The target is isochorismatase.

Target sequence: MSQGKLIYDIADFYAEIAAILRITTEELAEFESPQEAGVDSVRLLTLSEKWRKRGIDVSFMELAERPGFTAWWELLSARMPVTECEHP

Starting nanobody (VHH), numbered sequentially along the chain, as is the target: QVQLQESGGGLVQPGGSLRLSCAASGSTDNIESMGWYRQVPGKERELVATINTAGETRFADSARGRFTISRGNAKNTVYLQMNNLKPEDTAVYYCWSLEIGYYWTFTWGQGTQVTVSS

Structure prediction before any mutation:
């Protein structure tokens, strides 16, 4: 199991964004959108690469086209890897 | 409004180099970053590189190590230096700019063709 957590949830999503911005999740919650919080093109690419390494296949362009945390979470949720069952 | 003018595309042999340029004009005060993407016909758009106002850069995996991105003296011009070009780099290269305000606003250039062929 990778580092004790197998499921990427919405708390992990906000924590990862806050970490890239070097703020707390409480501070991040003060903003209505990623762009208001200071996410720029460098952070967008960094986030897209981190999410892809987790198997969540989202791109820089797809994130850039979506103006909000909710839209980002919906995109990530739709792209999360299908959990491998113990059945074939 | 922001307008983008690309230049520098063309035909080059494998192993060659090209330097693309993109100049932004108009209402440029809120540009946070500029960059490049490319489109191979029949394939999805691919980000190539980005640079922000602080000079930080990032590259897609396909471009890392062979391409560099830089800002011009006017700061509203960006350059993409492409070295060791390969046939798979053949695409239309588009400049883009990102403005940050209440919304992200992308502006896209008209594109410049890069063809890598012997």
């Amino acid at each position: 199991m990778s580092q004790g957590k197998l499921i990427y949830d919405i708390a992990d999503f906000y924590a990862e964004i806050a970490a890239i911005l070097r703020i707390t999740t409480e501070e991040l919650a003060e903003f209505e959108s990623p762009q208001e919080a200071g996410v720029d093109s460098v952070r967008l690419l960094t986030l897209s690469e981190k999410w892809r390494k987790r198997g969540i296949d989202v791109s820089f362009m797809e994130l850039a086209e979506r103006p909000g945390f909710t839209a980002w979470w919906e995109l990530l949720s739709a792209r999360m890897p299908v959990t491998e069952c113990e059945h074939p | 409004q922001v307008q983008l003018q690309e230049s520098g595309g063309g035909l080059v042999q494998p192993g060659g180099s090209l330097r693309l340029s993109c100049a932004a004009s108009g209402s440029t005060d809120n540009i946070e970053s500029m960059g490049w993407y490319r489109q191979v016909p029949g394939k999805e758009r691919e980000l190539v590189a980005t640079i922000n106002t602080a000079g930080e850069t990032r590259f897609a995996d396909s471009a890392r190590g062979r391409f560099t991105i830089s800002r011009g003296n006017a700061k509203n011009t960006v350059y993409l230096q492409m070295n060791n070009l390969k046939p798979e780099d053949t695409a239309v290269y588009y400049c883009w700019s990102l403005e940050i305000g209440y919304y992200w606003t992308f502006t896209w250039g008209q594109g410049t063709q890069v063809t890598v062929s012997s």

All structures and effects on binding described here are computed predictions, not measurements.

## Mutant 1: Y103Q

The Y103Q change in the binder's CDR3 is predicted to be neutral. Tyr103 only grazes target Gln35, and the glutamine brushes Gln35 and Pro67. Neither makes a firm contact, which probably explains why the ring can be spared. The starting design remains the running best.

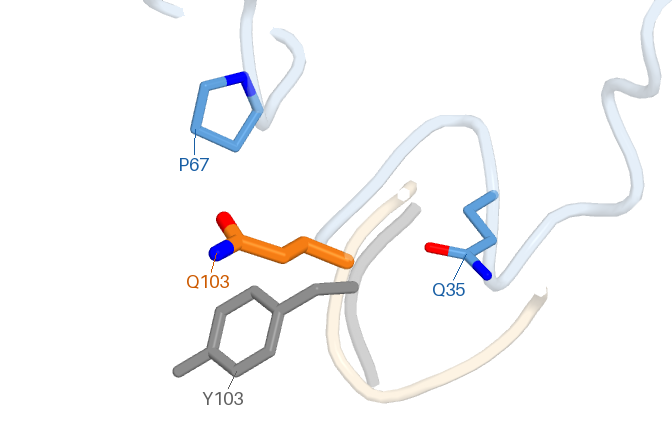
Y103Q with target Gln35 and Pro67, showing the old side chain in gray, the new one in orange and target residues in blue. In every panel, a dashed line is a polar contact in that particular model; some don't hold up in repeat predictions, and the text doesn't count them.

## Mutant 2: E32T/E56S/W104Q

The E32T/E56S/W104Q mutant underperforms the running best in silico. Before the changes, binder Glu32 (CDR1) and Glu56 (CDR2) lie near the like-charged target Asp40, with Glu56 also forming a salt bridge to Arg43. Binder Trp104 (CDR3) rests against target Pro34, Gln35, Val39, Leu44, Ala64 and Trp72. The mutant has no reliable docking position, so its contacts cannot be read. Lost packing and pairing may outweigh any relief of repulsion, but no single change can be blamed, and none is kept.

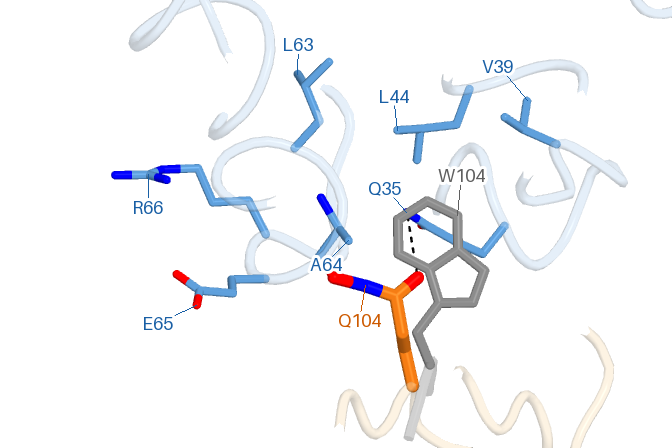
W104Q with target Gln35, Val39, Leu44 and Leu63 to Arg66.

## Mutant 3: Y102F

Y102F, in CDR3, is predicted to be harmless. The binder's ring skims target Gln35 with or without its hydroxyl, suggesting that this group contributes little. The change is not carried forward.

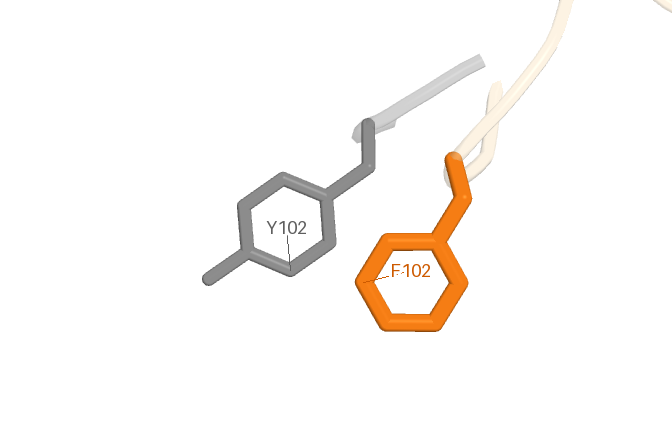
Y102F, with no target residue near enough to be drawn.

## Mutant 4: Y102D

With Y102D, the predicted effect is again neutral. The short, charged aspartate makes the same glancing contact with target Gln35 as the tyrosine, so this CDR3 position appears too peripheral for size or charge to matter. The running best keeps Tyr102.

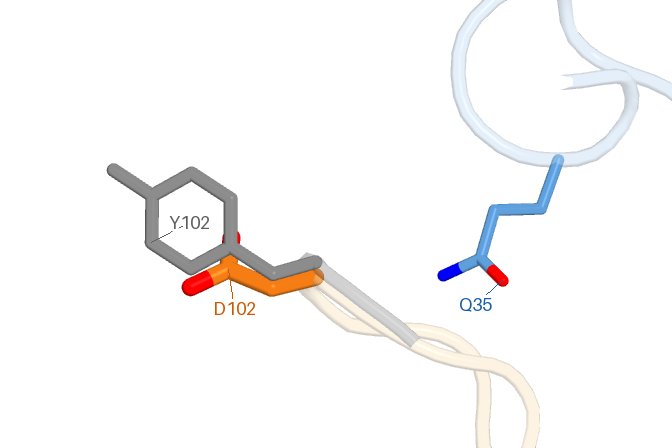
Y102D with target Gln35.

## Mutant 5: W104S

The CDR3 change W104S is predicted to be neutral and is not adopted. Serine is far too small to cover the largely hydrophobic target patch around Val39, Leu44 and Trp72 that the tryptophan occupies. However, the mutant cannot be placed on the target with certainty, so contacts do not explain the result, and it is weak evidence that the ring is dispensable.

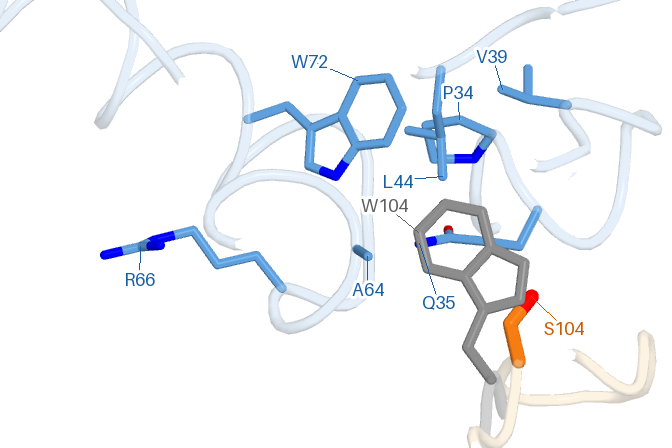
W104S with target Pro34, Gln35, Val39, Leu44, Ala64, Arg66 and Trp72.

## Mutant 6: W104Y

W104Y outperforms the running best in silico by a wide margin. The tyrosine retains the tryptophan's packing against target Gln35, Leu44 and Ala64, gives up that against Pro34 and Trp72, and now hydrogen-bonds to the backbone of Val39. Elsewhere in CDR3, binder Leu98, Ile100 and Tyr103 gain contacts with target Ser41, Asp40 and Pro67, respectively.

Tyrosine plausibly suits this patch because its slimmer ring covers nonpolar surface while holding a hydroxyl within reach of the backbone, a combination that tryptophan, serine and glutamine lack. This mutant becomes the running best.

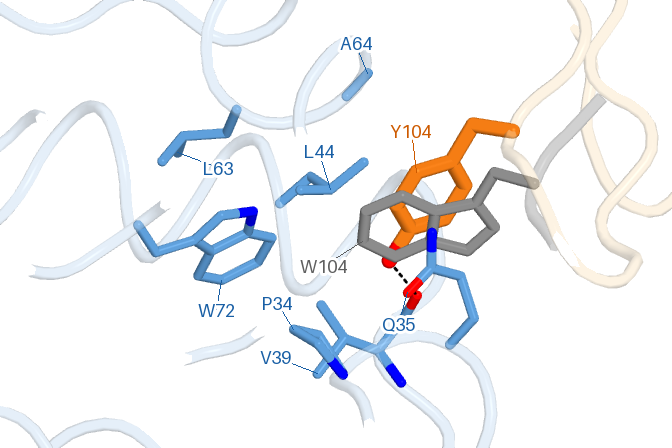
W104Y with target Pro34, Gln35, Val39, Leu44, Leu63, Ala64 and Trp72.

## Mutant 7: S33I/N52Y/F106H

Together, S33I/N52Y/F106H are predicted to be strongly deleterious. In the running best, binder Ser33 (CDR1) and Asn52 (CDR2) hydrogen-bond to target Ser41 and Asp40, respectively, and Phe106 (CDR3) lies against target Phe60, Met61 and Ala64.

The mutant docks differently. Binder Ile33 meets target Met61, binder Tyr52 bonds to Glu65, and binder His106 bonds to Gln35 and the Ala64 backbone while touching Pro67. Bulkier groups in place of small polar ones, or a polar ring on a nonpolar surface, could each unsettle the original arrangement. Their effects cannot be separated, and all are discarded.

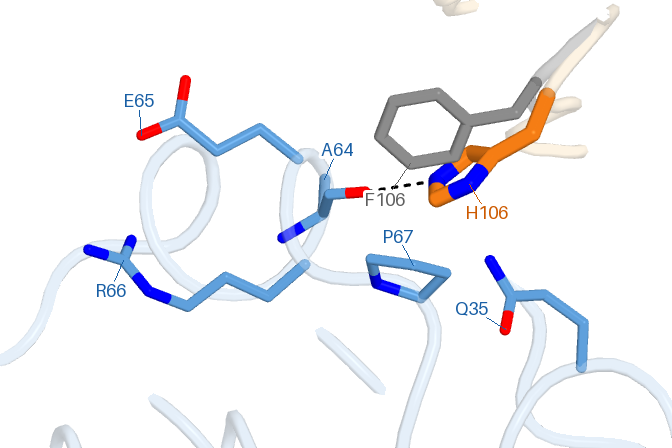
F106H with target Gln35 and Ala64 to Pro67, the old binder being overlaid on the new pose.

## Mutant 8: R58T

In CDR2, R58T is predicted to be harmless. Binder Arg58 lies against target Leu45, hydrogen-bonds to Thr46 and forms a salt bridge with Glu49. The shorter threonine loses these polar links and contacts target Val42 and Leu45. The new packing may compensate, or the salt bridge may be worth little here. The running best is unchanged.

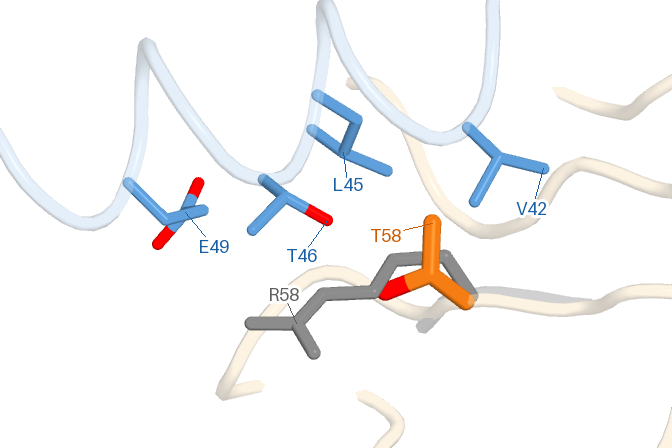
R58T with target Val42, Leu45, Thr46 and Glu49.

## Mutant 9: E56D

The CDR2 change E56D is predicted to be harmful and is dropped. Binder Glu56 pairs with target Arg43 despite lying near Asp40, whereas the shorter aspartate only packs against Val42. A likely cost is that the charge remains but loses its partner and sits against a nonpolar side chain.

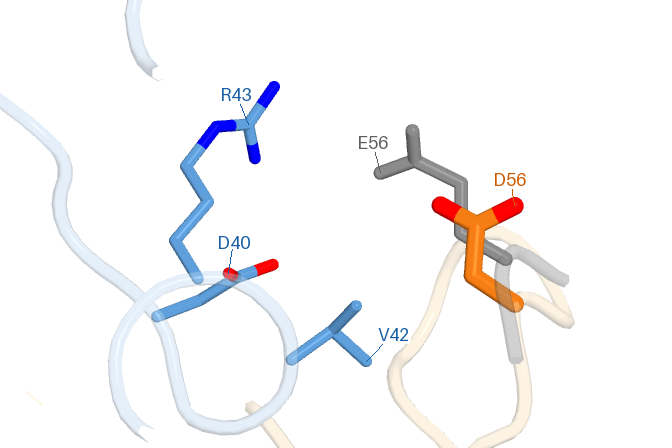
E56D with target Asp40, Val42 and Arg43.

## Mutant 10: N30G/E56I/R58H

The N30G/E56I/R58H mutant outperforms the running best in silico. Binder position 30 (CDR1) makes no lasting target contact as either residue. In CDR2, Ile56 gives up the salt bridge to target Arg43 but removes an acid near Asp40 and offers Val42 a nonpolar partner. Binder His58 keeps the contact with target Leu45, releases Thr46, and replaces the salt bridge to Glu49 with a hydrogen bond.

The hydrogen bonds to target Ser41 also pass from binder Ser33 and Thr50 to Glu32, and binder Leu47 leaves target Leu45. The new CDR2 chemistry is a plausible source of the gain, although no change is tested alone. All three enter the running best.

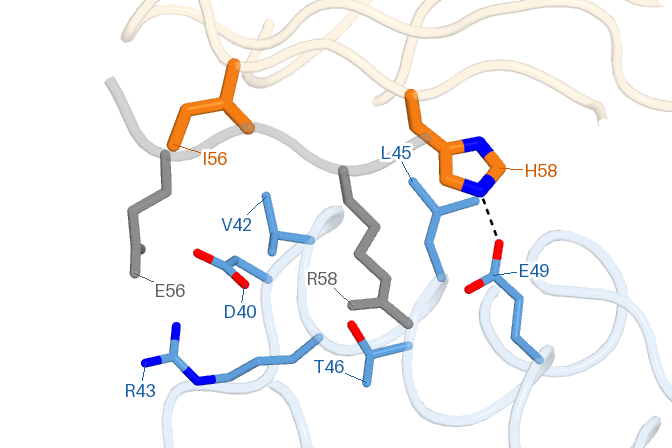
E56I/R58H with target Asp40, Val42, Arg43, Leu45, Thr46 and Glu49.

## Mutant 11: F106V

F106V, in CDR3, is predicted to be beneficial and is carried forward. The phenylalanine contacts target Phe60, Met61 and Ala64, while the valine contacts Met61, Ala64 and Glu65. Binder Trp108, in the framework, gains a hydrogen bond to target Glu65, and binder Leu98 packs against Ser41, although binder Leu47 loses target Phe60. A compact hydrophobic side chain may let the neighboring residues settle more closely onto this helix.

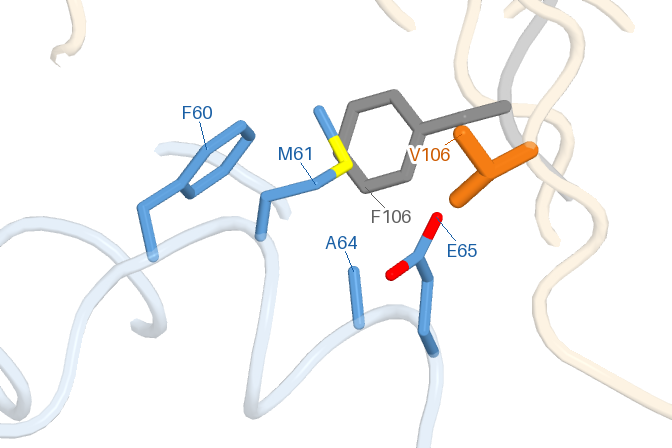
F106V with target Phe60, Met61, Ala64 and Glu65.

## Mutant 12: A54E

The predicted effect of A54E is neutral. This CDR2 position has no consistent contact with the target before or after the change, so the added charge presumably faces solvent. The running best retains alanine.

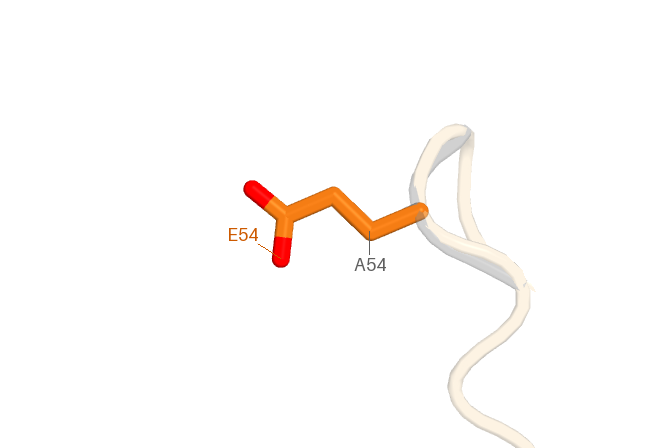
A54E, with no target residue within drawing range.

## Mutant 13: Y102P

Y102P is predicted to be harmless but is not kept. In the running best, this CDR3 residue now hydrogen-bonds to target Gln35 through its own backbone. Proline preserves the bond, consistent with a contact that needs no particular side chain.

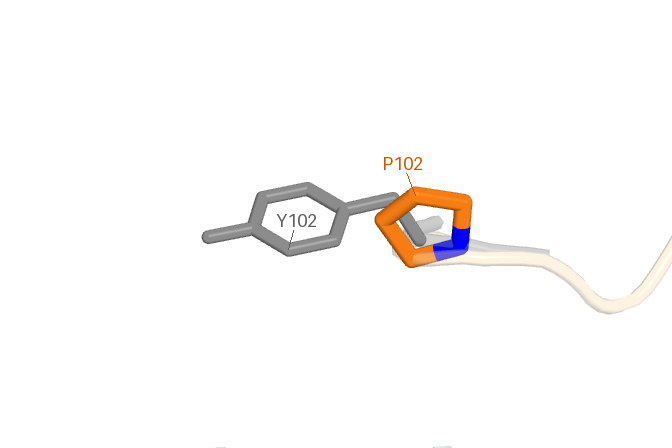
Y102P, with no target residue close enough to show.

## Mutant 14: Y102E

Y102E likewise performs on a par with the running best in silico. The binder's backbone hydrogen bond to target Gln35 fades to a marginal contact, suggesting that even this bond contributes little. Tyr102 stays.

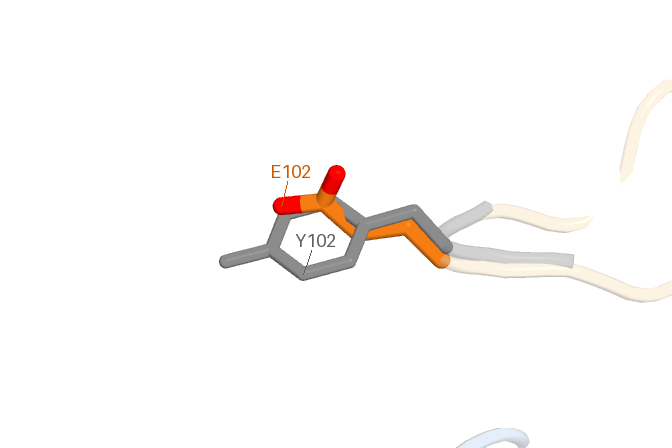
Y102E, shown without target residues because none is close enough.

## Mutant 15: H58L

H58L, in CDR2, is predicted to be highly harmful and is rejected. Leucine keeps the contact with target Leu45 and adds Val42, and binder Leu47 also regains Leu45, but the hydrogen bond to target Glu49 is lost. The extra packing apparently cannot offset placing a purely nonpolar group near that acid. Threonine also lacks the bond yet is tolerated in mutant 8, so polarity or the surrounding changes may matter more than the bond alone.

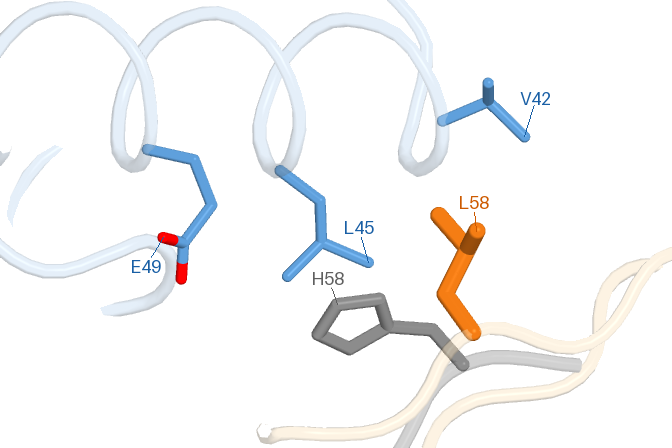
H58L with target Val42, Leu45 and Glu49.

## Mutant 16: H58V

H58V also underperforms by a large margin in silico. Valine touches target Leu45 but cannot bond to Glu49. Farther away, binder Tyr37 loses its hydrogen bond to the target Met61 backbone and binder Val106 leaves Ala64 and Glu65, while binder Ile100 gains Gln35. These distant shifts suggest that His58 helps seat the whole binder, and it remains in the running best.

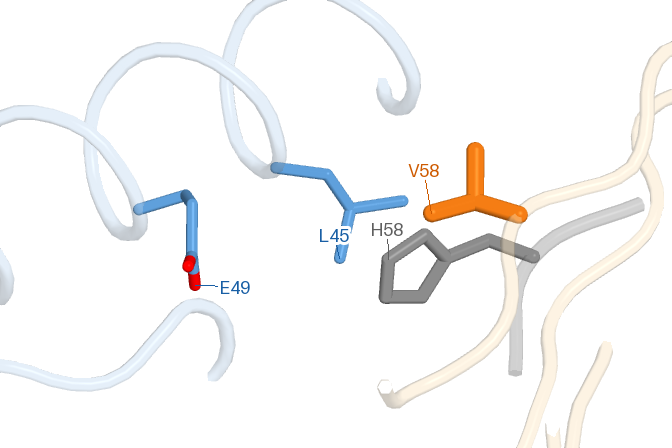
H58V with target Leu45 and Glu49.

## Mutant 17: S33M/G101I/Y102F

The S33M/G101I/Y102F combination is predicted to be severely deleterious and is not retained. Binder Ser33 (CDR1) only grazes target Ser41, whereas methionine presses against Ser41, Leu45 and Phe60. In CDR3, Ile101 loses the glycine's faint contact with target Gln35, and Phe102 keeps the backbone bond to it. Binder Tyr37 loses its bond to the target Met61 backbone.

Because Y102F alone is neutral in the starting design, crowding by Met33 or lost flexibility at position 101 is the likelier cause, but the two cannot be distinguished.

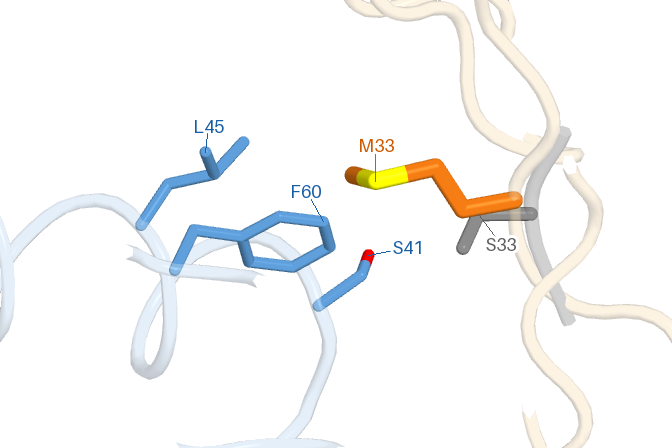
S33M with target Ser41, Leu45 and Phe60.

## Final design and target preferences

The best design overall is mutant 11, which carries N30G/E56I/R58H/W104Y/F106V. It far outperforms the starting nanobody in silico, and its interface is modelled with confidence.

Final sequence: QVQLQESGGGLVQPGGSLRLSCAASGSTDGIESMGWYRQVPGKERELVATINTAGITHFADSARGRFTISRGNAKNTVYLQMNNLKPEDTAVYYCWSLEIGYYYTVTWGQGTQVTVSS

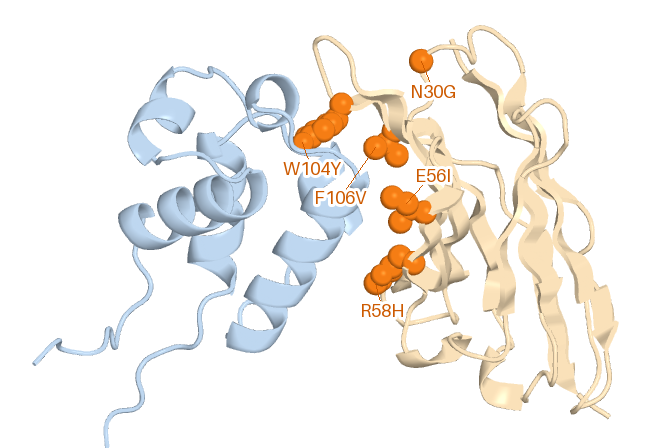
The final complex, with the target in pale blue, the binder in pale orange and side chains that differ from the start as orange spheres.

The predictions favor tyrosine at binder position 104, covering target Gln35, Leu44, Ala64 and Trp72 while bonding to the Val39 backbone. They prefer compact, hydrophobic valine at binder position 106, against target Met61, Ala64 and Glu65, with binder Tyr37, Trp96 and Trp108 also surrounding Met61. At binder position 58, they favor histidine, which both packs against target Leu45 and bonds to Glu49. Binder Glu32, Leu98 and Ile100 cover the target's Asp40 and Ser41. Isoleucine is compatible with binder position 56, though its contact with target Val42 is not evident in the final model.

Binder positions 54 and 102 tolerate the changes tried, as does 103 in the starting design. The predictions argue against leucine or valine at binder position 58 and aspartate at 56, and, more tentatively because they appear only in combinations, against bulky side chains at 33.